# Side-chain swaps in a nanobody directed at bacterial translation initiation factor IF-1

The surface of IF-1 that this nanobody covers is made of β-strands and neighbouring loops, with hydrophobic side chains interspersed among charged ones. All structures here are modelled, and every stated effect on binding comes from calculation rather than experiment.

Target sequence: MVKEGVLERDGEVLEALPAGFFKVKLKDIETLIRCKKSGKMNQSHISIISGDWVKVEVNQYDMAQGRIVYRYNDYKNQQQHAVAAA

Starting nanobody: QVQLVESGGGLVQAGDSLRLACAASGITSRILDMGWFRQAPGKEREYIARIQVDFGDTYYADSVKGRYTISRDNAKNTAYLQMNSLKPEDTANYYCAALLPSRGRFREDSFSYWGQGTQVTVSS

In silico complex, binder last:
Amino acid sequence: MVKEGVLERDGEVLEALPAGFFKVKLKDIETLIRCKKSGKMNQSHISIISGDWVKVEVNQYDMAQGRIVYRYNDYKNQQQHAVAAA
Amino acid sequence: QVQLVESGGGLVQAGDSLRLACAASGITSRILDMGWFRQAPGKEREYIARIQVDFGDTYYADSVKGRYTISRDNAKNTAYLQMNSLKPEDTANYYCAALLPSRGRFREDSFSYWGQGTQVTVSS
Repeated sequence: MVKEGVLERDGEVLEALPAGFFKVKLKDIETLIRCKKSGKMNQSHISIISGDWVKVEVNQYDMAQGRIVYRYNDYKNQQQHAVAAA
Repeated sequence: QVQLVESGGGLVQAGDSLRLACAASGITSRILDMGWFRQAPGKEREYIARIQVDFGDTYYADSVKGRYTISRDNAKNTAYLQMNSLKPEDTANYYCAALLPSRGRFREDSFSYWGQGTQVTVSS
């Protein structure tokens, strides 16, 4: 359920799973979340592969699934620029 | 409110094995990870093992790798720590911990809930 209490976290895609899911390791706490691409990313035909860094939305009350909303192209550089822009 | 209850501690001799259990109850949200830590007198609490609940992936501190095995019974919300080839330096209070999503944010130290601890004493 994506509502109030949705968190955004960065993570690394470890592998593709059946039915369009991905195993994502969250950066800071390093736990694993089962994620799928957002509808917008699907409409944009954005591919996700093992090793990609992504931004996910996670419902803190139901961690069964996360939603990938962004794929970083160069995570280390993009993370540096994103922090500076904030 | 989540409660964690450890059991299985005791006095054993070097070379023995011991199995700890941590039962979780009062769950209002899904547990992400369960882990074991230990604290010897006068020392900082030491991470030893963690299991990711959904995928079953396990992680170990170098100090116990190869000797300890963490596992989980999802039906019982119980994590186990099998400790083999115990040494006197493994003597410590062993704590179970759980990582749950909490309102607001994930914390930097990762684990939100802790048990009371169970003592493991290994004599030479």

Numbering is sequential along each chain and follows no antibody scheme. Initially, the nanobody's CDR2 lies against target Leu17, Lys23 and the strand from Leu32 to Arg34. CDR1 meets target Thr31 and Met63, while CDR3 reaches target residues including Leu7, Ile29 and Gln60. Every swap is in the binder, and each candidate is built on and compared with the current lead, at first the starting nanobody.

## 1. L99W

Predicted affinity falls with L99W. Binder Leu99, in CDR3, rests against target Ile29 and Thr31, whereas the tryptophan candidate has no reliable docked arrangement. The indole may be too bulky for this spot, and the starting design remains the lead.

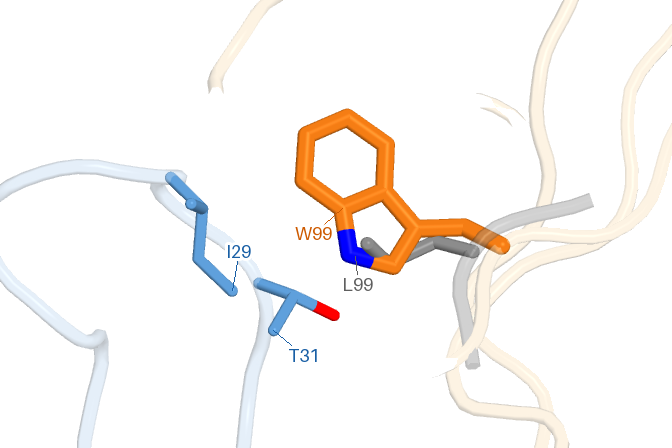
L99W beside target Ile29 and Thr31, with the old side chain gray, the new one orange and target residues blue, as in all close-ups. Each close-up shows one of several predicted models, with close polar atoms joined by dashes; the description keeps to bonds found in a majority of the models.

## 2. L32Y

L32Y is predicted to improve binding. In CDR1, binder Leu32 lies against target Met63 alone. Tyrosine keeps that contact, extends to target Thr31 and Ile33, and hydrogen-bonds to the Met63 backbone; binder Arg30 also settles against this methionine. A longer ring with a polar tip plausibly suits a patch offering both nonpolar surface and exposed backbone. This candidate becomes the current lead.

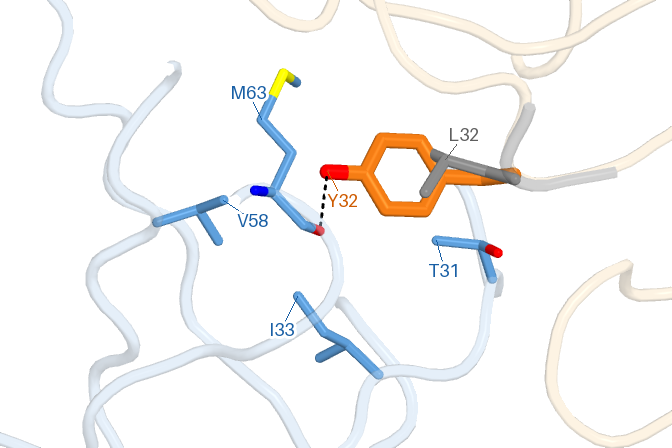
L32Y with target Thr31, Ile33, Val58 and Met63.

## 3. Q52D+R103L

A large predicted loss follows Q52D+R103L. Binder Gln52, in CDR2, leans on target Leu32 and hydrogen-bonds to its backbone, while Arg103 in CDR3 has no persistent partner. The candidate cannot be placed with confidence. Aspartate lacks the amide's hydrogen-bond donor and may bury a charge, although the swaps are not separated. Neither is kept.

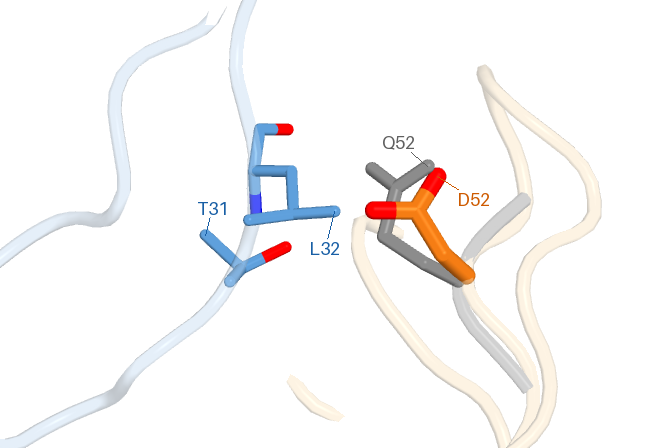
Q52D laid onto the earlier design's pose, near target Thr31 and Leu32.

## 4. Q52R+L99D

Q52R+L99D is expected to reduce affinity sharply, and no dependable complex emerges. Arginine may be too long to reproduce binder Gln52's bond to the target Leu32 backbone. Aspartate puts a charge where binder Leu99 grazes the nonpolar target Ile29. Either could be responsible, and the lead is unchanged.

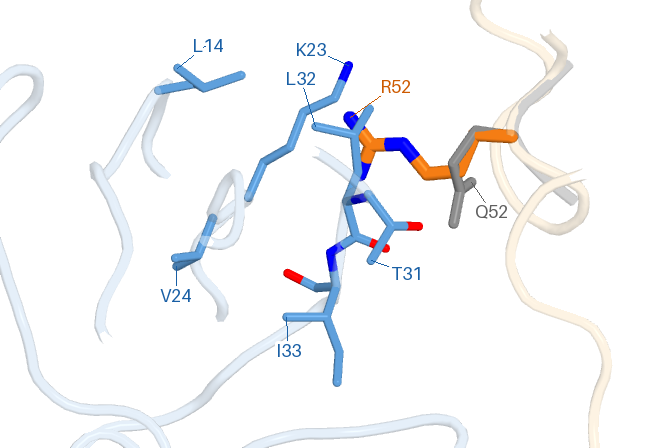
Q52R laid onto the earlier design's pose, among target Leu14, Lys23, Val24, Thr31, Leu32 and Ile33.

## 5. D33Q+D57F

D33Q+D57F is predicted to be strongly deleterious. In the lead, Asp33 of CDR1 hydrogen-bonds to target Thr31, and Asp57 of CDR2 forms a salt bridge with target Lys23 beside target Leu32. Removing both carboxylates leaves the binding mode unresolved, perhaps because these polar pairings help position the loops. The pair is dropped.

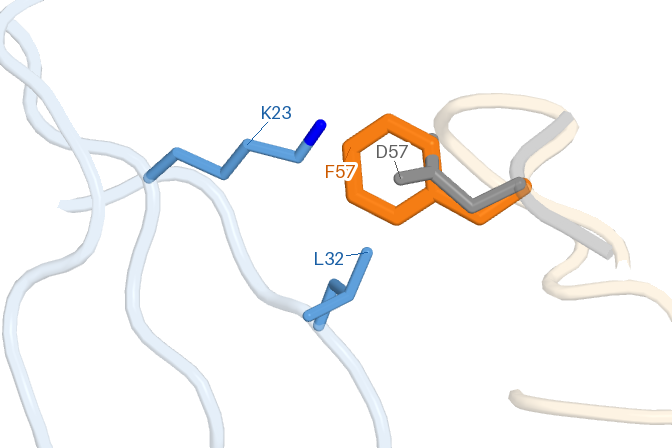
D57F laid onto the earlier design's pose, next to target Lys23 and Leu32.

## 6. Y32D+R105M

With Y32D+R105M, predicted affinity falls steeply. A short, charged aspartate replaces the binder ring that covers target Thr31, Ile33 and Met63, and the model finds no convincing placement. Binder Arg105 in CDR3 only brushes target Leu7, so losing the ring seems the likelier cause, though this is not isolated. The lead stands.

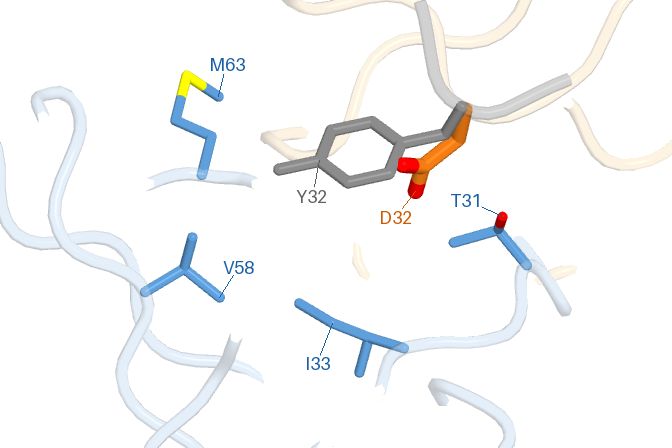
Y32D laid onto the earlier design's pose, with target Thr31, Ile33, Val58 and Met63.

## 7. Q52N+R103I

Q52N+R103I brings a large predicted gain. Binder Asn52 preserves glutamine's contacts with target Leu32 and adds a hydrogen bond to target Thr31. Binder Ile103, like the arginine before it, has no lasting target contact.

The nanobody also repositions. Its Arg30 now lies against target Val58 and Gln60, pairing backbone to backbone with the latter, while its Tyr32 and Pro101 leave target Met63. The shorter amide may let CDR2 fit the strand more closely, but an indirect contribution from position 103 cannot be excluded. Both swaps enter the current lead.

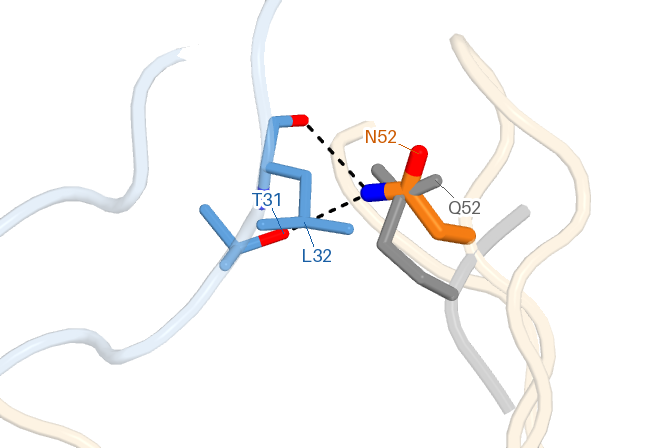
Q52N against target Thr31 and Leu32.

## 8. F55L+P101E

F55L+P101E is predicted to impair binding severely, leaving no trustworthy docking. Binder Phe55, in CDR2, spans target Leu17, Lys23, Leu32, Ile33 and Arg34, a surface that leucine probably covers less well. Glutamate meanwhile adds charge and flexibility where Pro101 of CDR3 rests on target Gln60. Their shares in the loss are unknown, and both are discarded.

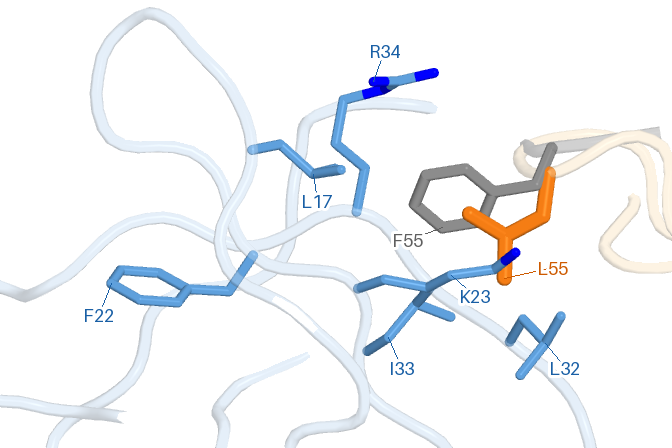
F55L laid onto the earlier design's pose, amid target Leu17, Phe22, Lys23, Leu32, Ile33 and Arg34.

## 9. N52L+D54L

Predicted affinity falls heavily for N52L+D54L. Binder Asn52 hydrogen-bonds to target Thr31 and the Leu32 backbone, and its CDR2 neighbour Asp54 hydrogen-bonds with target Arg34. Leucine side chains cannot form such bonds, which may explain why the candidate's placement is uncertain. The current lead is retained.

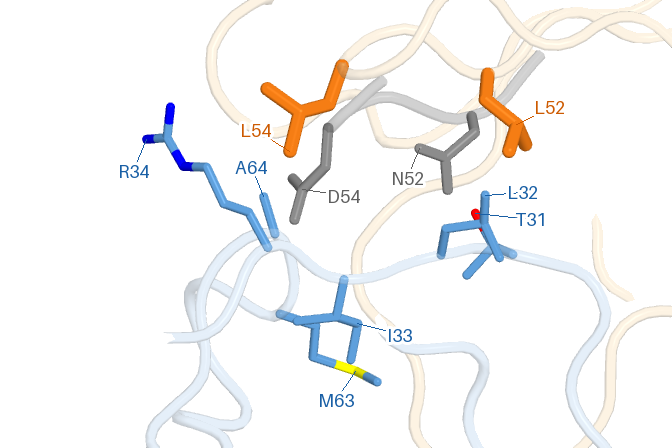
N52L+D54L with target Thr31, Leu32, Ile33, Arg34, Met63 and Ala64.

## 10. R30Q+P101A

R30Q+P101A gives a large predicted loss. Binder Arg30, in CDR1, runs along target Val58, Gln60, Asp62 and Met63 and hydrogen-bonds to the backbones of Gln60 and Ala64. Glutamine retains only the Met63 contact. Binder Ala101 merely skims target Val58, where proline lay on Gln60. The nanobody shifts, and its Tyr32 loses target Leu26 and Ile29. Shortening both side chains appears to loosen the hold on this target loop, and neither swap is kept.

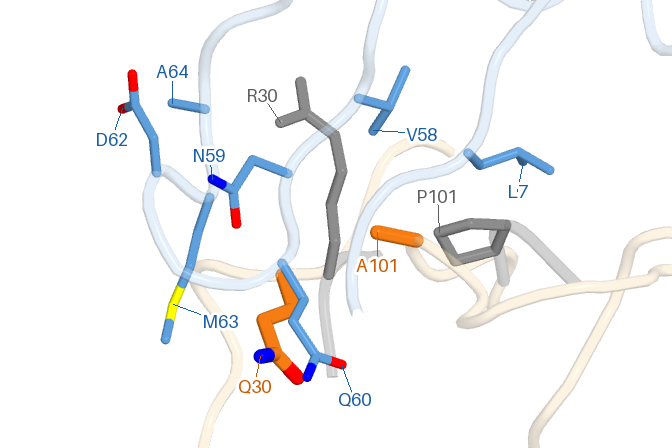
R30Q+P101A with target Leu7, Val58, Asn59, Gln60, Asp62, Met63 and Ala64.

## 11. D54L

On its own, D54L is expected to reduce affinity. Leucine lies against target Ile33 and Arg34 but gives up the hydrogen bonding to Arg34, and binder Arg30 loses contact with target Val58 and Met63 and its backbone pairing with Gln60. Nonpolar contact seems a poor exchange for polar pairing here. The loss is milder than in candidate 9, suggesting that N52L does additional harm there. The lead keeps Asp54.

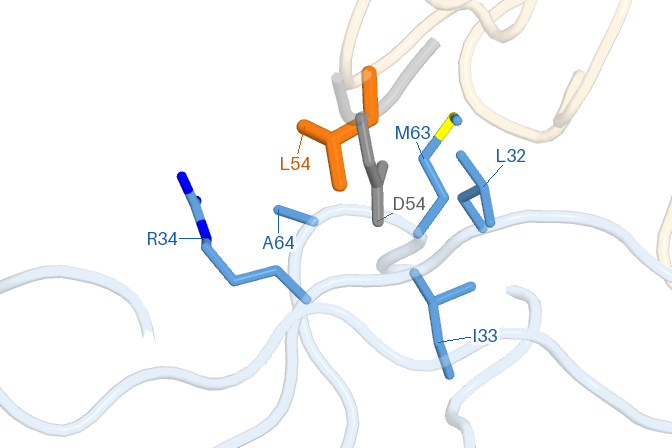
D54L near target Leu32, Ile33, Arg34, Met63 and Ala64.

## 12. Y32L+P101V

Y32L+P101V is predicted to be beneficial. Binder position 32 returns to leucine, which touches the same target residues as tyrosine now does: Leu26, Ile29, Thr31 and Ile33. Tyrosine's bond to target Met63 has been absent since candidate 7, so its earlier advantage may no longer apply.

Binder Val101 keeps target Gln60, adds Val58 and hydrogen-bonds through its backbone to target Arg9; replacing proline may free the loop to do so. Elsewhere, binder Ile27 meets target Met63, and binder Arg50 bonds to the target Glu30 backbone. The credit belongs to the pair, which passes into the current lead.

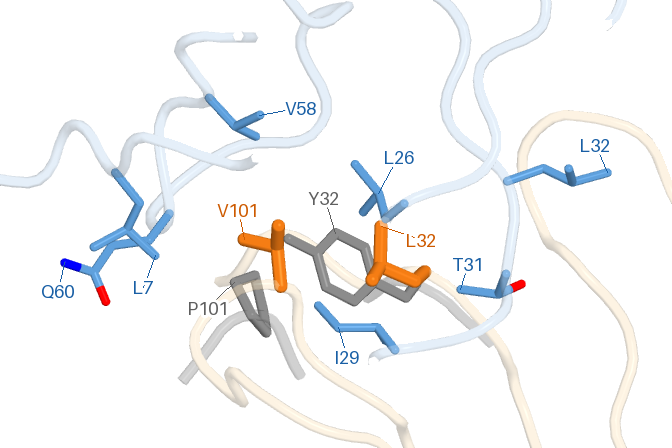
Y32L+P101V with target Leu7, Leu26, Ile29, Thr31, Leu32, Val58 and Gln60.

## 13. S29T+G104W

Predicted affinity falls with S29T+G104W. Both binder positions are peripheral before and after: 29 in CDR1 skirts the target loop around Gln60 and Tyr61, and 104 in CDR3 skirts target Arg9, Asp28 and Ile29. The added bulk yields no firm contact, while binder Leu32 loses target Ile33 and binder Val53 loses target Met63. The loops may be subtly distorted, and the candidate is set aside.

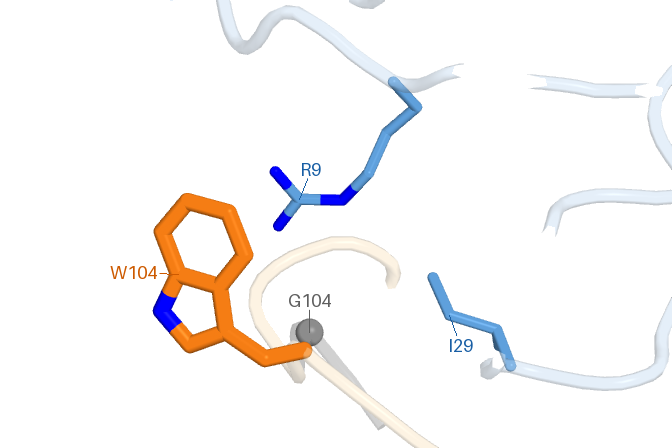
G104W near target Arg9 and Ile29.

## 14. S29A+R105Y

S29A+R105Y is predicted to be neutral. Binder Ala29 brushes the same target loop as serine, suggesting that the hydroxyl is dispensable. Binder Tyr105 makes lighter contact with target Asp28 than arginine does. Binder Ile31 gains target Met63 and binder Leu99 gains target Ile29, but binder Arg50 loses its bond to target Glu30. These changes may offset one another, and the lead stays.

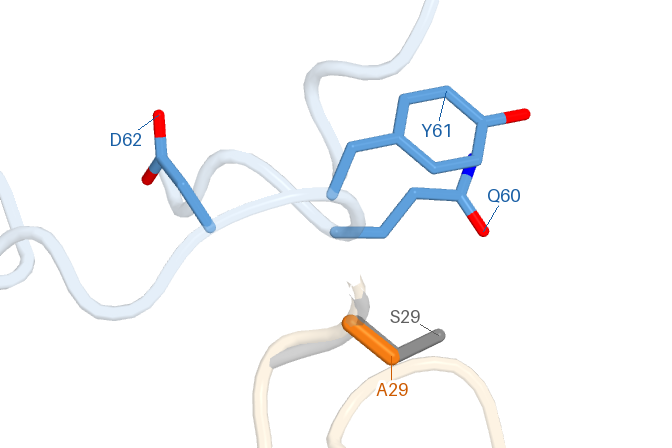
S29A beside target Gln60, Tyr61 and Asp62.

## 15. L99I

L99I is predicted to impair binding greatly. Binder Leu99 only grazes target Ile29 and Thr31, and isoleucine still grazes Ile29, so local contacts do not explain the size of the effect. Further away, binder Ile27, Arg30 and Leu32 lose target Met63, Asp62 and Leu26, respectively. Branching nearer the backbone may disturb how CDR3 supports CDR1. Leucine is retained.

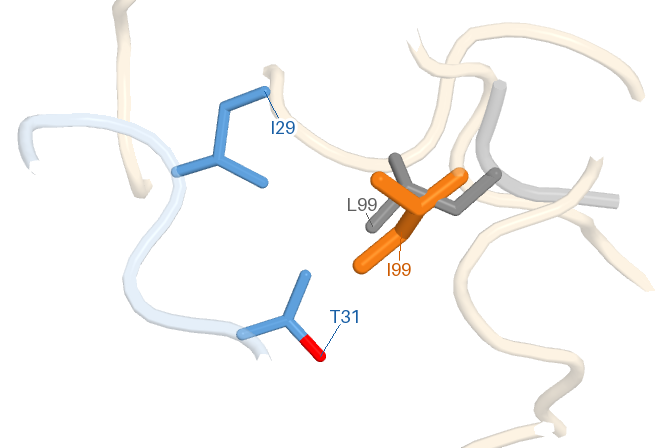
L99I near target Ile29 and Thr31.

## 16. S29T+L99I

S29T+L99I likewise produces a large predicted loss. Binder Ile99 now sits firmly on target Ile29, but binder Thr29 only brushes target Gln60. Binder Ile27 again loses target Met63, and binder Leu32 loses target Leu26 and Ile33. L99I alone suffices for a loss of this order, and threonine offers no rescue. The lead is unchanged.

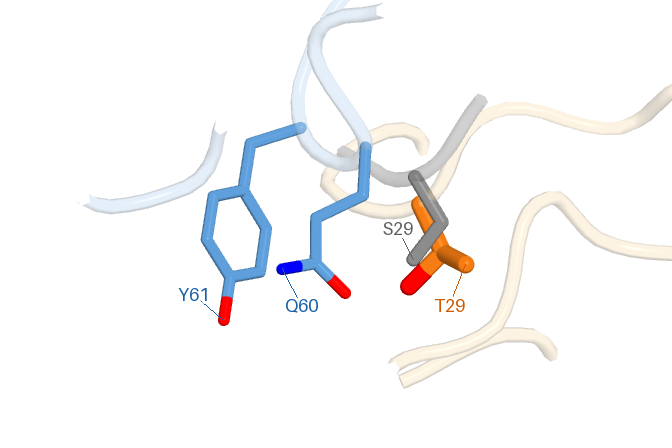
S29T next to target Gln60 and Tyr61.

## 17. S29L+Y59R

S29L+Y59R is expected to reduce affinity considerably. Both swaps turn glancing contacts into definite ones: binder Leu29 lies on target Gln60 and Tyr61, and Arg59 in CDR2 forms a salt bridge with target Glu30. However, the nanobody moves. Its Arg30 trades packing on target Ile33 and Asp62, and its bond to Ala64, for bonds to the Asp62 and Gln65 backbones. The new peripheral contacts may come at the expense of the overall fit, and the pair is not adopted.

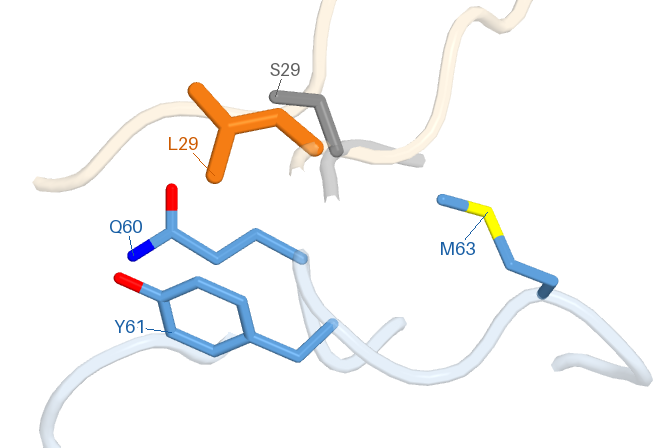
S29L with target Gln60, Tyr61 and Met63.

## 18. D33S+D57V

Predicted affinity falls markedly for D33S+D57V, which has no well-defined bound position. Serine may be too short to maintain binder Asp33's hydrogen bond to target Thr31, and valine cannot replace binder Asp57's salt bridge with target Lys23. As in candidate 5, the two losses are confounded. Both aspartates stay.

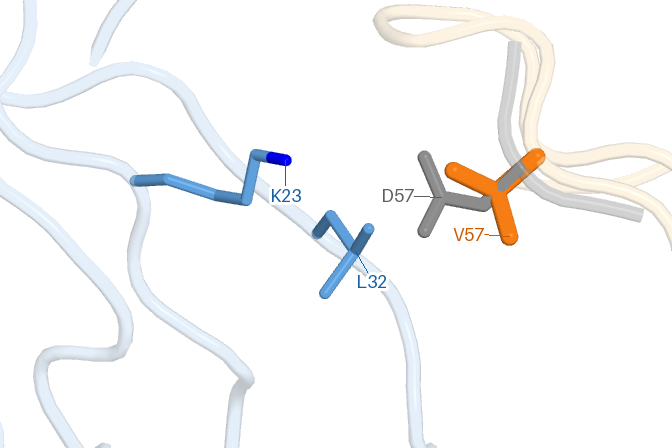
D57V laid onto the earlier design's pose, by target Lys23 and Leu32.

## 19. S29Q+D57K

S29Q+D57K is predicted to be deleterious. Binder Gln29 gains contact with target Tyr61. Binder Lys57 still rests on target Leu32 but loses the salt bridge and brings a like charge toward target Lys23. Binder Ile27 and Val53 also release target Met63. Since a complex still forms in the model, the salt bridge is probably helpful rather than essential for docking. The lead stands.

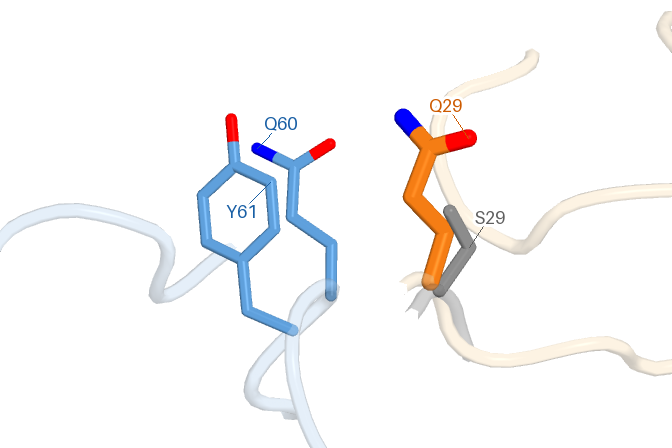
S29Q beside target Gln60 and Tyr61.

## The resulting design

Candidate 12 is the best overall, with a confidently modelled interface and a large predicted gain over the start. It carries Q52N+P101V+R103I, position 32 having returned to leucine.

Final nanobody: QVQLVESGGGLVQAGDSLRLACAASGITSRILDMGWFRQAPGKEREYIARINVDFGDTYYADSVKGRYTISRDNAKNTAYLQMNSLKPEDTANYYCAALLVSIGRFREDSFSYWGQGTQVTVSS

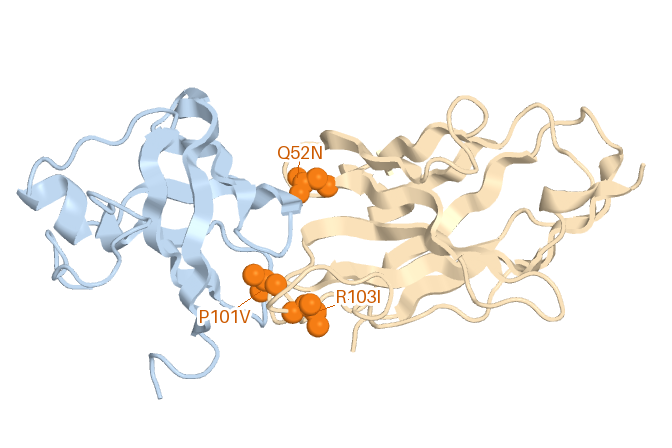
The whole final complex, with the target pale blue, the binder pale orange and side chains that differ from the start as orange spheres.

## What the predictions favor against IF-1

The modelled interface centres on the target strand from Thr31 to Arg34. Here the predictions favor short polar binder side chains: Asn52 for target Thr31 and the Leu32 backbone, Asp33 for Thr31, and Asp54 for the Arg34 backbone. Alongside, binder Phe55 provides a broad aromatic cover over target Leu17, Lys23 and Leu32, and binder Asp57 complements the charge of Lys23.

The patch around target Leu26, Ile29 and Ile33 suits a hydrophobic residue at binder position 32. The target segment from Val58 to Ala64 is served by the long binder Arg30 and by Val101, whose backbone also reaches target Arg9. Most of these preferences rest on paired swaps; those for Asp54 and Leu99 have direct single-swap support.

The predictions argue against replacing binder Leu99, even with isoleucine, and against candidates that put charge at positions 32 or 52 or remove the interface aspartates. Binder position 29 is best left as small as serine or alanine, since no candidate enlarging it matches the lead. Added contacts at the rim are not favored when they come with lost packing at the centre.